Designing an antibody Fv against a Bradyrhizobium DUF6894 protein

The target was a DUF6894 domain-containing protein from Bradyrhizobium.

Target sequence: MARYYFDTHNGKLVRDDVGIECDSFQSVRAQAAAGLADFARDIVPSAKWREMAIRVRDDQGKPVMQAILRFEIRQP

Starting Fv, numbered sequentially along each chain: VH: EVQLVESGGGLVQPKGSLKLSCAASGFNTRYVQLNWVRQAPGKGLEWVARIITKMRNYATYYADSVKDRFTISRDDSQSMLYLQMNNLKTEDTAMYYCVRDPMYLDENGDDDDPPYWGQGTLVTVSA VL: DIQMTQSTSSLSASLGDRVTISCRASQDIKKFLNWYQQKPDGTVKVLIYYASKLASGVPSRFSGSGSGTDYSLTISNLEQEDIATYFCQQLYRGRRTFGGGTKLEIK

Modelled complex:
Amino acid sequence: MARYYFDTHNGKLVRDDVGIECDSFQSVRAQAAAGLADFARDIVPSAKWREMAIRVRDDQGKPVMQAILRFEIRQP
Amino acid sequence: EVQLVESGGGLVQPKGSLKLSCAASGFNTRYVQLNWVRQAPGKGLEWVARIITKMRNYATYYADSVKDRFTISRDDSQSMLYLQMNNLKTEDTAMYYCVRDPMYLDENGDDDDPPYWGQGTLVTVSA
Amino acid sequence: DIQMTQSTSSLSASLGDRVTISCRASQDIKKFLNWYQQKPDGTVKVLIYYASKLASGVPSRFSGSGSGTDYSLTISNLEQEDIATYFCQQLYRGRRTFGGGTKLEIK
């Protein structure tokens, strides 16, 4: 069990200072993916392109992974 | 523009209850942590409560002086923050501020959106 | 819980002086510390964020420094408008704890 911190980025970074205890990297990956999905529910299609991310840090502050969603509207 | 507007303050007797509201505009409340801060007359600033985003199941934190009496909550669909205050004491007399956590440019902690403060709402607890 | 201590509750200085206000955290807060100015009329303004970064519109005579558990706010060339109470606040974890404040007065 180690604690991981899931910062959110949607143009600006909102720092997670609470964290979640995870018992595996698979669990960390699942948490990041779930958080990104919740984030994505509020995508506003006002621009033709958007990027959102969950950036994961360990308890030392070291980056360990990120989950990225890129949204693009293209006209044929 | 970012705005935070508090309301619901007033005069209340000891052991009474009061619910404060904070209407937010100019940013999406879903993505940021929100706080209540108070200042009693002639005293320093005291952080009261904090509520995290949906990603953390709206986890809450309270100052020891208000724990089990106050409840912070939020409604992101209406861009609202609330503070339910129960069993009020004269020591709870203060100006109450709605405060948004900072947002950063990067992981180094450089702000480009510092904490935003509302104008406050006054709560007076007296017999 | 992270406790924030401002050991000096009030400070007197003369116009033009350099003053330093100290703030100590009960644990390493990794520079996640802000300084606030509260004027006598009660208005609160962010002066310094992330320990040393000057907020927009704040005069350059204000500066912040520190790391780990020890932080300071320095005011150079003290002016009459600097009469205020100064608070530090940690933003590192969980709570958003303030120091007790340091009231600055002009002699």

Every structure and binding outcome here came from computation rather than experiment.

Predicted binding after H:p.Tyr31Lys/H:p.Glu107Val was worse than that of the running best, initially the starting Fv (H: and L: mark its heavy and light chains; unprefixed residues are the target's). H:Tyr31, in CDR-H1, had rested against Phe39 and hydrogen-bonded to its backbone, whereas lysine put a positive charge near the target's Arg50. In CDR-H3, valine gave up the glutamate's contact with Leu13 and salt bridge to Arg55. Either edit could have been responsible.

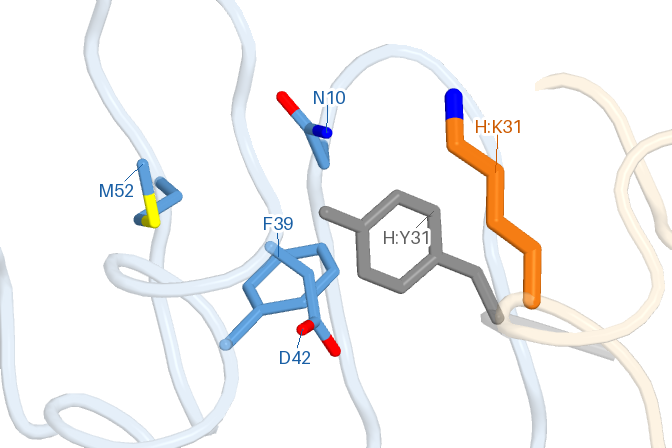
H:p.Tyr31Lys is shown with the old side chain in gray, the new one in orange, and target residues Asn10, Phe39, Asp42 and Met52 in blue. These views use one predicted model apiece and draw its polar contacts as dashes; only those that persist from model to model count as bonds in the text.

The complex with the binder bearing H:p.Tyr31Asn/L:p.Arg96Trp was predicted to be looser than with the running best. Asparagine hydrogen-bonded to Asn10 but left Phe39. In CDR-L3, L:Arg96 had formed a salt bridge with Asp17, which the neutral tryptophan only grazed. New hydrogen bonds from neighbouring residues apparently could not cover the combined losses.

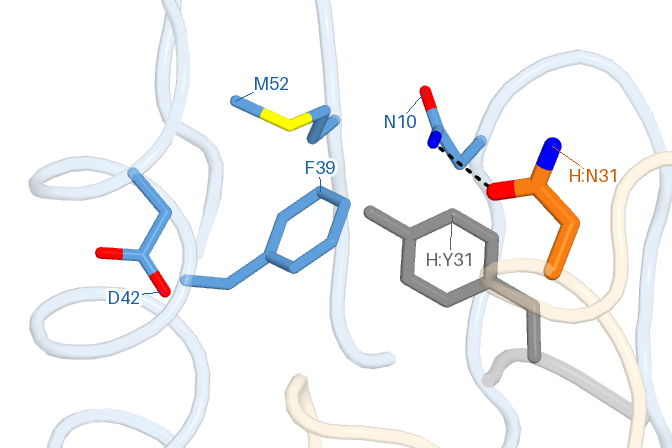
H:p.Tyr31Asn is shown with the target's Asn10, Phe39, Asp42 and Met52.

When H:p.Asp113Tyr was introduced, the computed verdict for binding was impairment. The CDR-H3 aspartate had both lain against Lys12 and formed a salt bridge with it. Tyrosine kept the packing without the charge, suggesting that the ion pair was the valuable part.

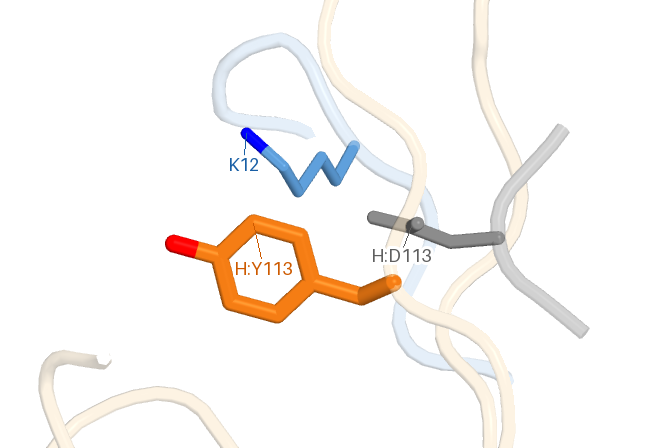
H:p.Asp113Tyr is shown beside the target's Lys12.

The next design carried H:p.Met103Val, and the predicted outcome for binding was a decline. The CDR-H3 methionine had nestled against Lys12 and Val14, while valine only brushed Leu13 and Val14. The short, branched side chain probably lacked the necessary reach.

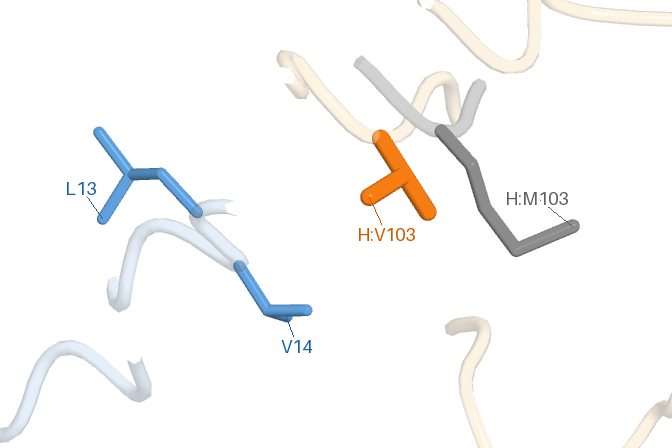
H:p.Met103Val is shown near the target's Leu13 and Val14, with the old binder laid onto the new pose.

With H:p.Arg30Ser/L:p.Gly94Gln, modelled binding deteriorated sharply relative to the running best. H:Arg30, in CDR-H1, had formed a salt bridge with Asp42, and L:Gly94, in CDR-L3, had sat just within reach of Asp17. The variant could not be placed reliably on the target, so its contacts were unknown. A lost charge pair or crowding at the former glycine was plausible.

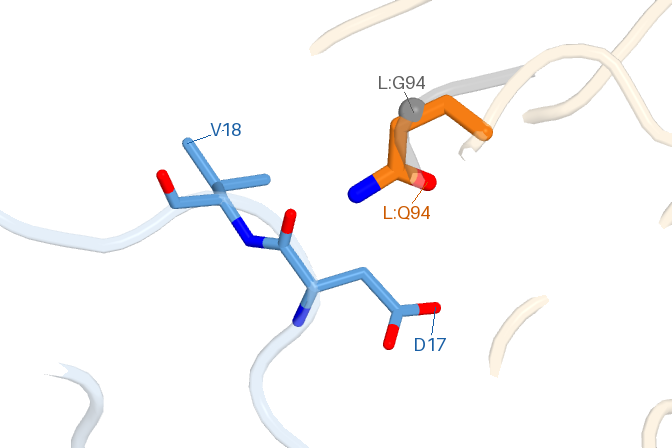
L:p.Gly94Gln is shown with the target's Asp17 and Val18.

Next came H:p.Arg50Val/H:p.Met103Phe, which was predicted to hurt binding badly. H:Arg50, in CDR-H2, had shared the negatively charged Asp17 with L:Arg96, and valine could offer no such salt bridge. No dependable binding geometry emerged, leaving it unclear whether phenylalanine could replace methionine against Lys12 and Val14.

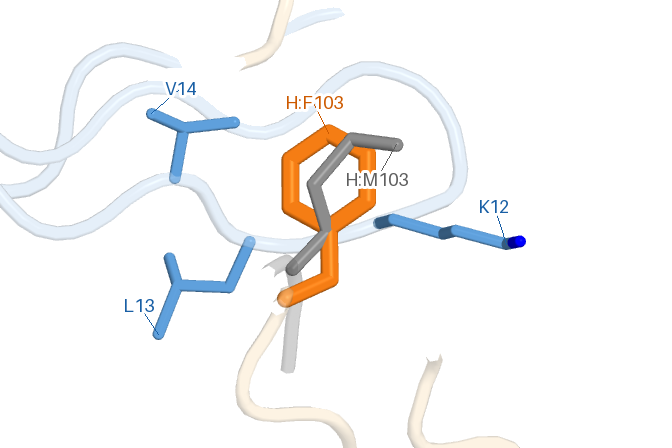
H:p.Met103Phe is shown near the target's Lys12, Leu13 and Val14, with the variant laid onto the earlier design's pose.

Binding after H:p.Tyr31Arg/H:p.Arg50Leu was computed to be far worse than that of the running best. This design removed both the ring that met Phe39 and a positive partner of Asp17. Its position on the target was uncertain, but putting charge at a nonpolar contact while removing it from an ionic one may have mismatched both sites.

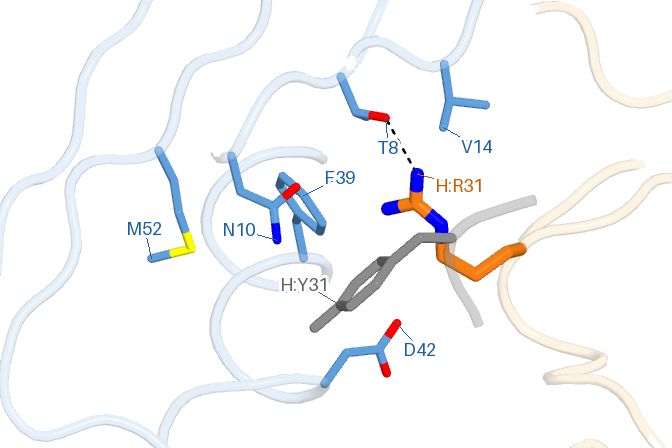
H:p.Tyr31Arg is shown among the target's Thr8, Asn10, Val14, Phe39, Asp42 and Met52.

The complex formed with the binder bearing L:p.Arg93Ser was expected to be much looser than with the running best. This CDR-L3 arginine had hydrogen-bonded to Tyr5, and serine was probably too short to do so. The variant gave no trustworthy arrangement, and that bond alone did not readily explain so large a drop.

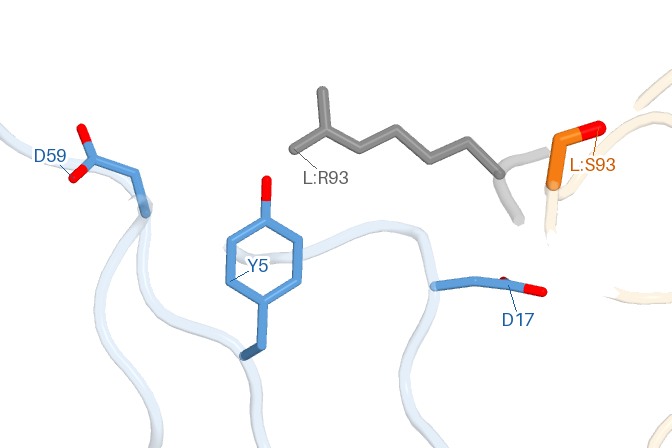
L:p.Arg93Ser is shown with the target's Tyr5, Asp17 and Asp59.

When H:p.Met103Tyr/L:p.Tyr92Glu was introduced, the predicted verdict was essentially no change. H:Tyr103 preserved the packing against Lys12 and Val14. In CDR-L3, L:Glu92 traded a backbone hydrogen bond to Arg15 for a salt bridge, but sat near the similarly charged Asp17, while L:Arg96 came close to Arg15. Attraction and repulsion may have cancelled. Neither edit was carried forward.

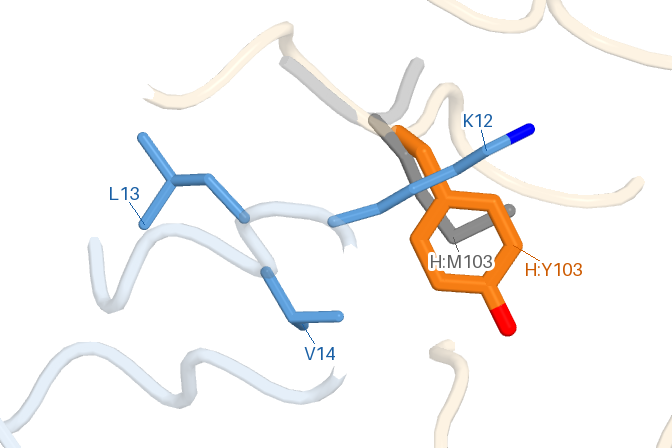
H:p.Met103Tyr is shown with the target's Lys12, Leu13 and Val14.

Another design carried H:p.Arg30Leu/L:p.Leu91Met, and the modelled outcome was a decline. H:Leu30 touched Phe39 and Asp42 but could not keep the salt bridge, while L:Met91, in CDR-L3, retained the backbone hydrogen bond to Arg15. Elsewhere, H:Lys54 took over the pairing with Asp42 and H:Arg56 left Phe6. These mixed shifts did not single out a cause.

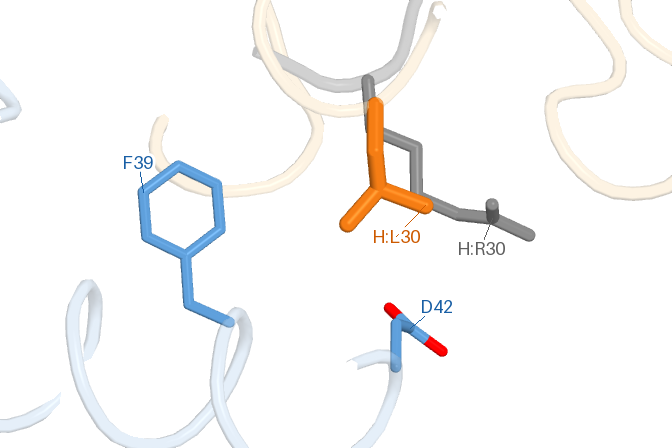
H:p.Arg30Leu is shown beside the target's Phe39 and Asp42.

With L:p.Arg93Lys, predicted binding deteriorated relative to the running best. Lysine kept the positive charge but lost the hydrogen bond to Tyr5 and made only glancing contact with Asp17. Together with the serine result, this suggested that the site needed arginine's reach and hydrogen-bonding guanidinium group.

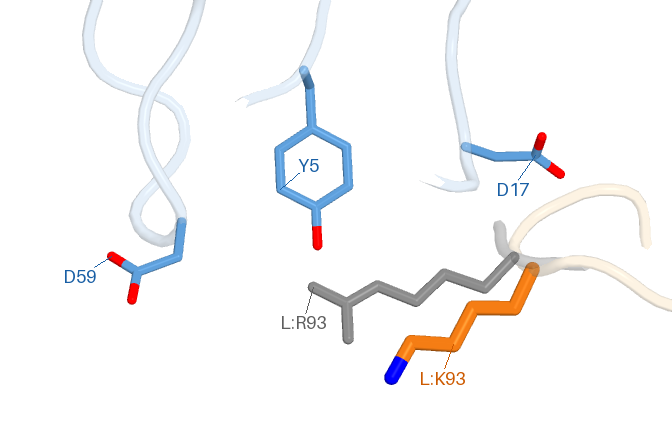
L:p.Arg93Lys is shown with the target's Tyr5, Asp17 and Asp59.

Then there was L:p.Leu91Asp, which was computed to hurt binding. The backbone hydrogen bond to Arg15 survived, but the new carboxylate gained no salt bridge, and H:Met103 and H:Asp113 both stopped packing against Lys12. Leucine may have helped position the neighbouring CDR-H3 loop, making the damage indirect.

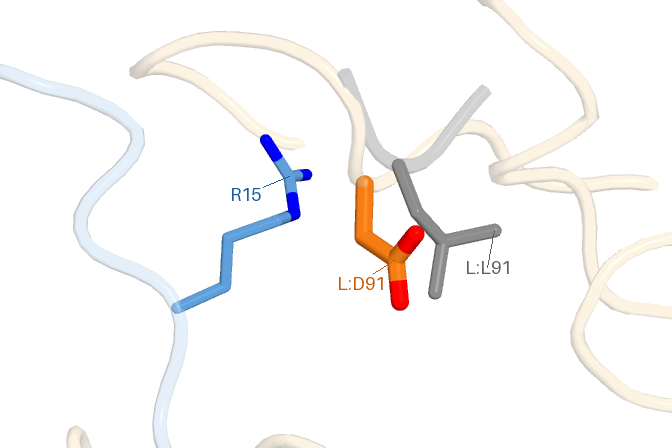
L:p.Leu91Asp is shown beside the target's Arg15.

Expected binding after H:p.Ile52Lys/H:p.Tyr104Glu was far worse than that of the running best. H:Ile52, in CDR-H2, had leaned on Val18. H:Tyr104, in CDR-H3, had lain against Arg15 and shared a backbone-to-backbone hydrogen bond with Leu13. Both packing residues became charged, possibly making them costly to bury, but the modelled complex was too uncertain to check.

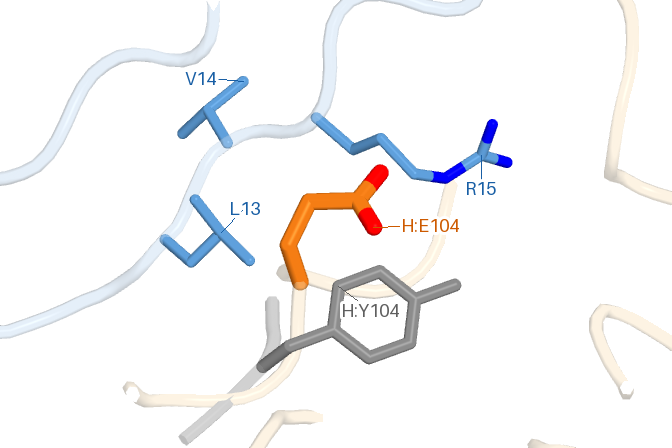
H:p.Tyr104Glu is shown with the target's Leu13, Val14 and Arg15.

The complex with the binder bearing H:p.Ile52Phe was predicted to be about as tight as with the running best. Phenylalanine kept the Val18 contact and extended to Asp16. Nearby, H:Met55 gained contact with Phe39 while H:Arg56 lost Phe6. The site seemed to tolerate a larger hydrophobic residue without benefiting, and the edit was not kept.

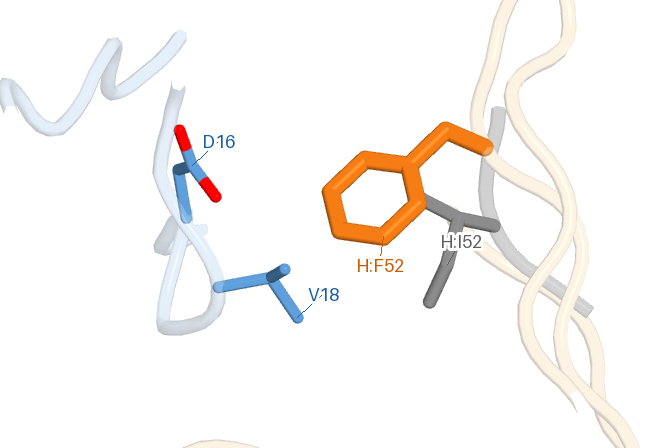
H:p.Ile52Phe is shown with the target's Asp16 and Val18.

When H:p.Arg56His was introduced, the computed verdict for binding was improvement. The CDR-H2 arginine had contacted Phe6 and Ile20 and formed a salt bridge with Asp16. Histidine hydrogen-bonded to Asp16 instead and settled against Asp16, Val18 and Ile20. Farther off, H:Asn28 and H:Tyr31 gained hydrogen bonds to Asp42 as H:Arg30 stopped packing there. A compact polar ring probably suited this partly acidic, partly hydrophobic patch well enough to outweigh the lost salt bridge. This design became the running best.

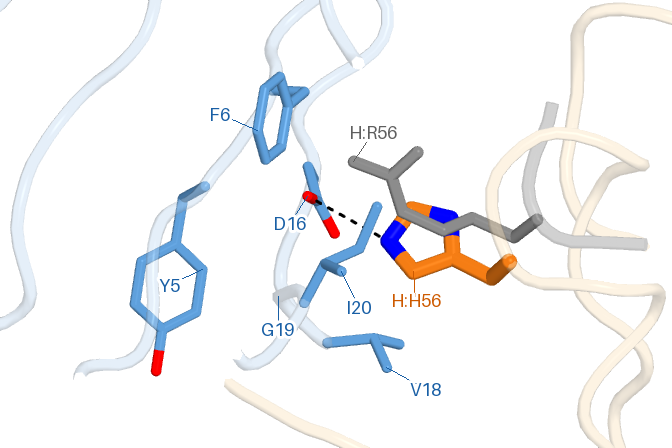
H:p.Arg56His is shown among the target's Tyr5, Phe6, Asp16, Val18, Gly19 and Ile20.

That design then received H:p.His56Trp, and the predicted outcome was a steep decline. Tryptophan pressed against Phe6, Asp16 and Ile20 but lost histidine's hydrogen bond and its Val18 contact. Hydrogen bonds from H:Asn28 to Asp42 and from the L:Gly94 backbone to Asp17 also disappeared. The bulkier ring may have shifted the wider interface, and histidine stayed.

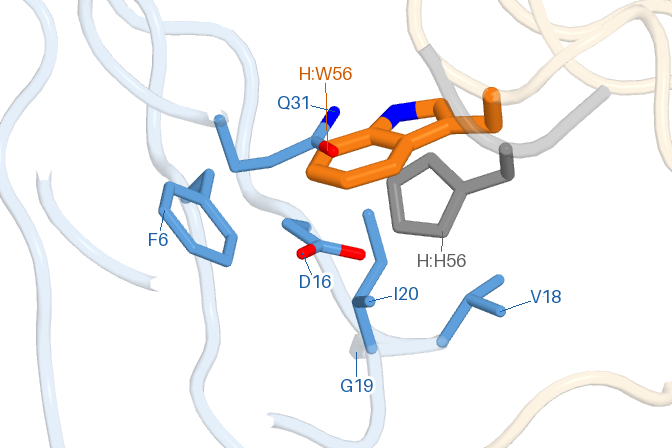
H:p.His56Trp is shown among the target's Phe6, Asp16, Val18, Gly19, Ile20 and Gln31.

With H:p.Ile52Ser/L:p.Arg96Ile, modelled binding deteriorated greatly relative to the running best. Neither new residue held a consistent target contact, so isoleucine's packing on Val18 and arginine's bridge to Asp17 went together. CDR-H3 also lost contacts with Lys12, Leu13 and Arg55, while CDR-H2 gained hydrogen bonds to Gln31. The pair of edits seemed to have changed how the Fv sat.

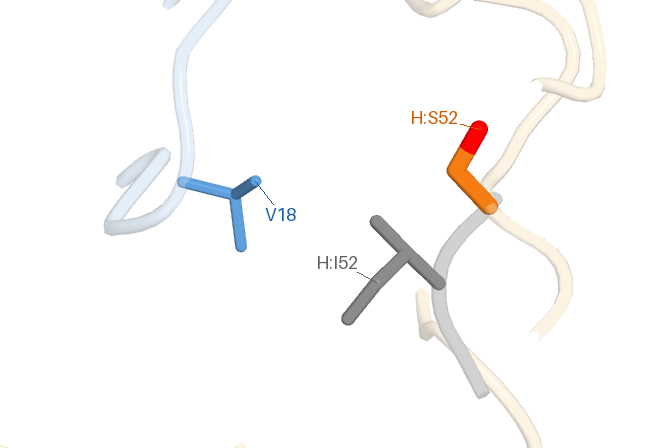
H:p.Ile52Ser is shown beside the target's Val18.

Next came H:p.Tyr31Phe/H:p.Met55Leu, which was predicted to help binding. H:Tyr31 had touched Phe39 and Asp42 and hydrogen-bonded to the latter. Phenylalanine, lacking the hydroxyl, nestled among the hydrophobic Phe39, Ile43 and Met52. In CDR-H2, leucine kept methionine's contact with Phe6. H:Arg30 regained its packing against Asp42, while H:Asn28 lost its hydrogen bond there. Better nonpolar packing was a plausible reason, although neither edit was tested alone. Both were kept.

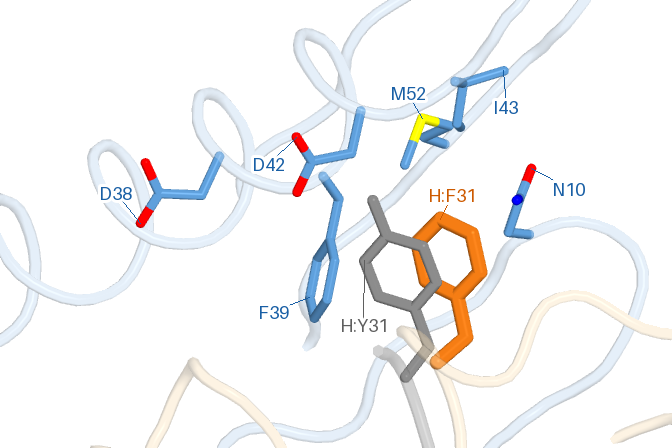
H:p.Tyr31Phe is shown among the target's Asn10, Asp38, Phe39, Asp42, Ile43 and Met52.

The best design overall carried H:p.Tyr31Phe/H:p.Met55Leu/H:p.Arg56His and was predicted to bind far better than the start, with a confidently modelled interface.

Final sequence: VH: EVQLVESGGGLVQPKGSLKLSCAASGFNTRFVQLNWVRQAPGKGLEWVARIITKLHNYATYYADSVKDRFTISRDDSQSMLYLQMNNLKTEDTAMYYCVRDPMYLDENGDDDDPPYWGQGTLVTVSA VL: DIQMTQSTSSLSASLGDRVTISCRASQDIKKFLNWYQQKPDGTVKVLIYYASKLASGVPSRFSGSGSGTDYSLTISNLEQEDIATYFCQQLYRGRRTFGGGTKLEIK

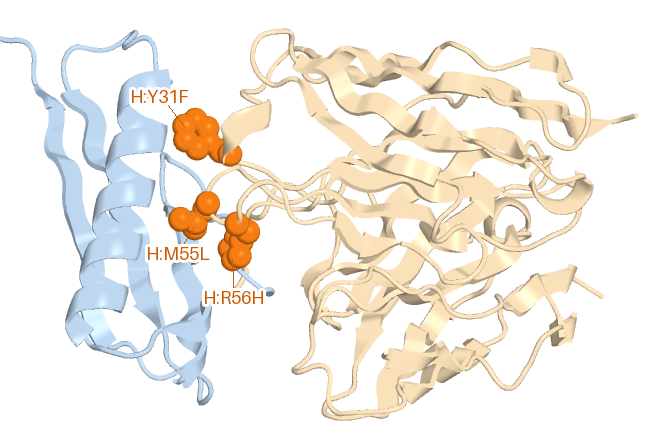
The whole final complex is shown with the target in pale blue, the binder in pale orange, and side chains that differ from the start as orange spheres.

The predictions favored a binder that gripped the target from Lys12 to Ile20 with matched charges: H:Arg50 and L:Arg96 at Asp17, and H:Asp113 at Lys12. Around that stretch, they favored L:Arg93 at Tyr5, H:Arg30 at Asp42 and H:Glu107 at Arg55. Of these, only H:Asp113 and L:Arg93 were tested individually.

For packing, they favored a compact polar ring at H:56, a hydrophobic residue at H:52 against Val18, and enough length at H:103 to reach Lys12 and Val14. H:Phe31 in the Phe39 patch and H:Leu55 on Phe6 were favored as a pair. The changes to avoid were tryptophan at H:56, valine at H:103, aspartate at L:91, and even lysine at L:93. On the less certain evidence of paired edits, the predictions also disfavored charged or small polar residues at H:31 and H:52, and removing either arginine paired with Asp17.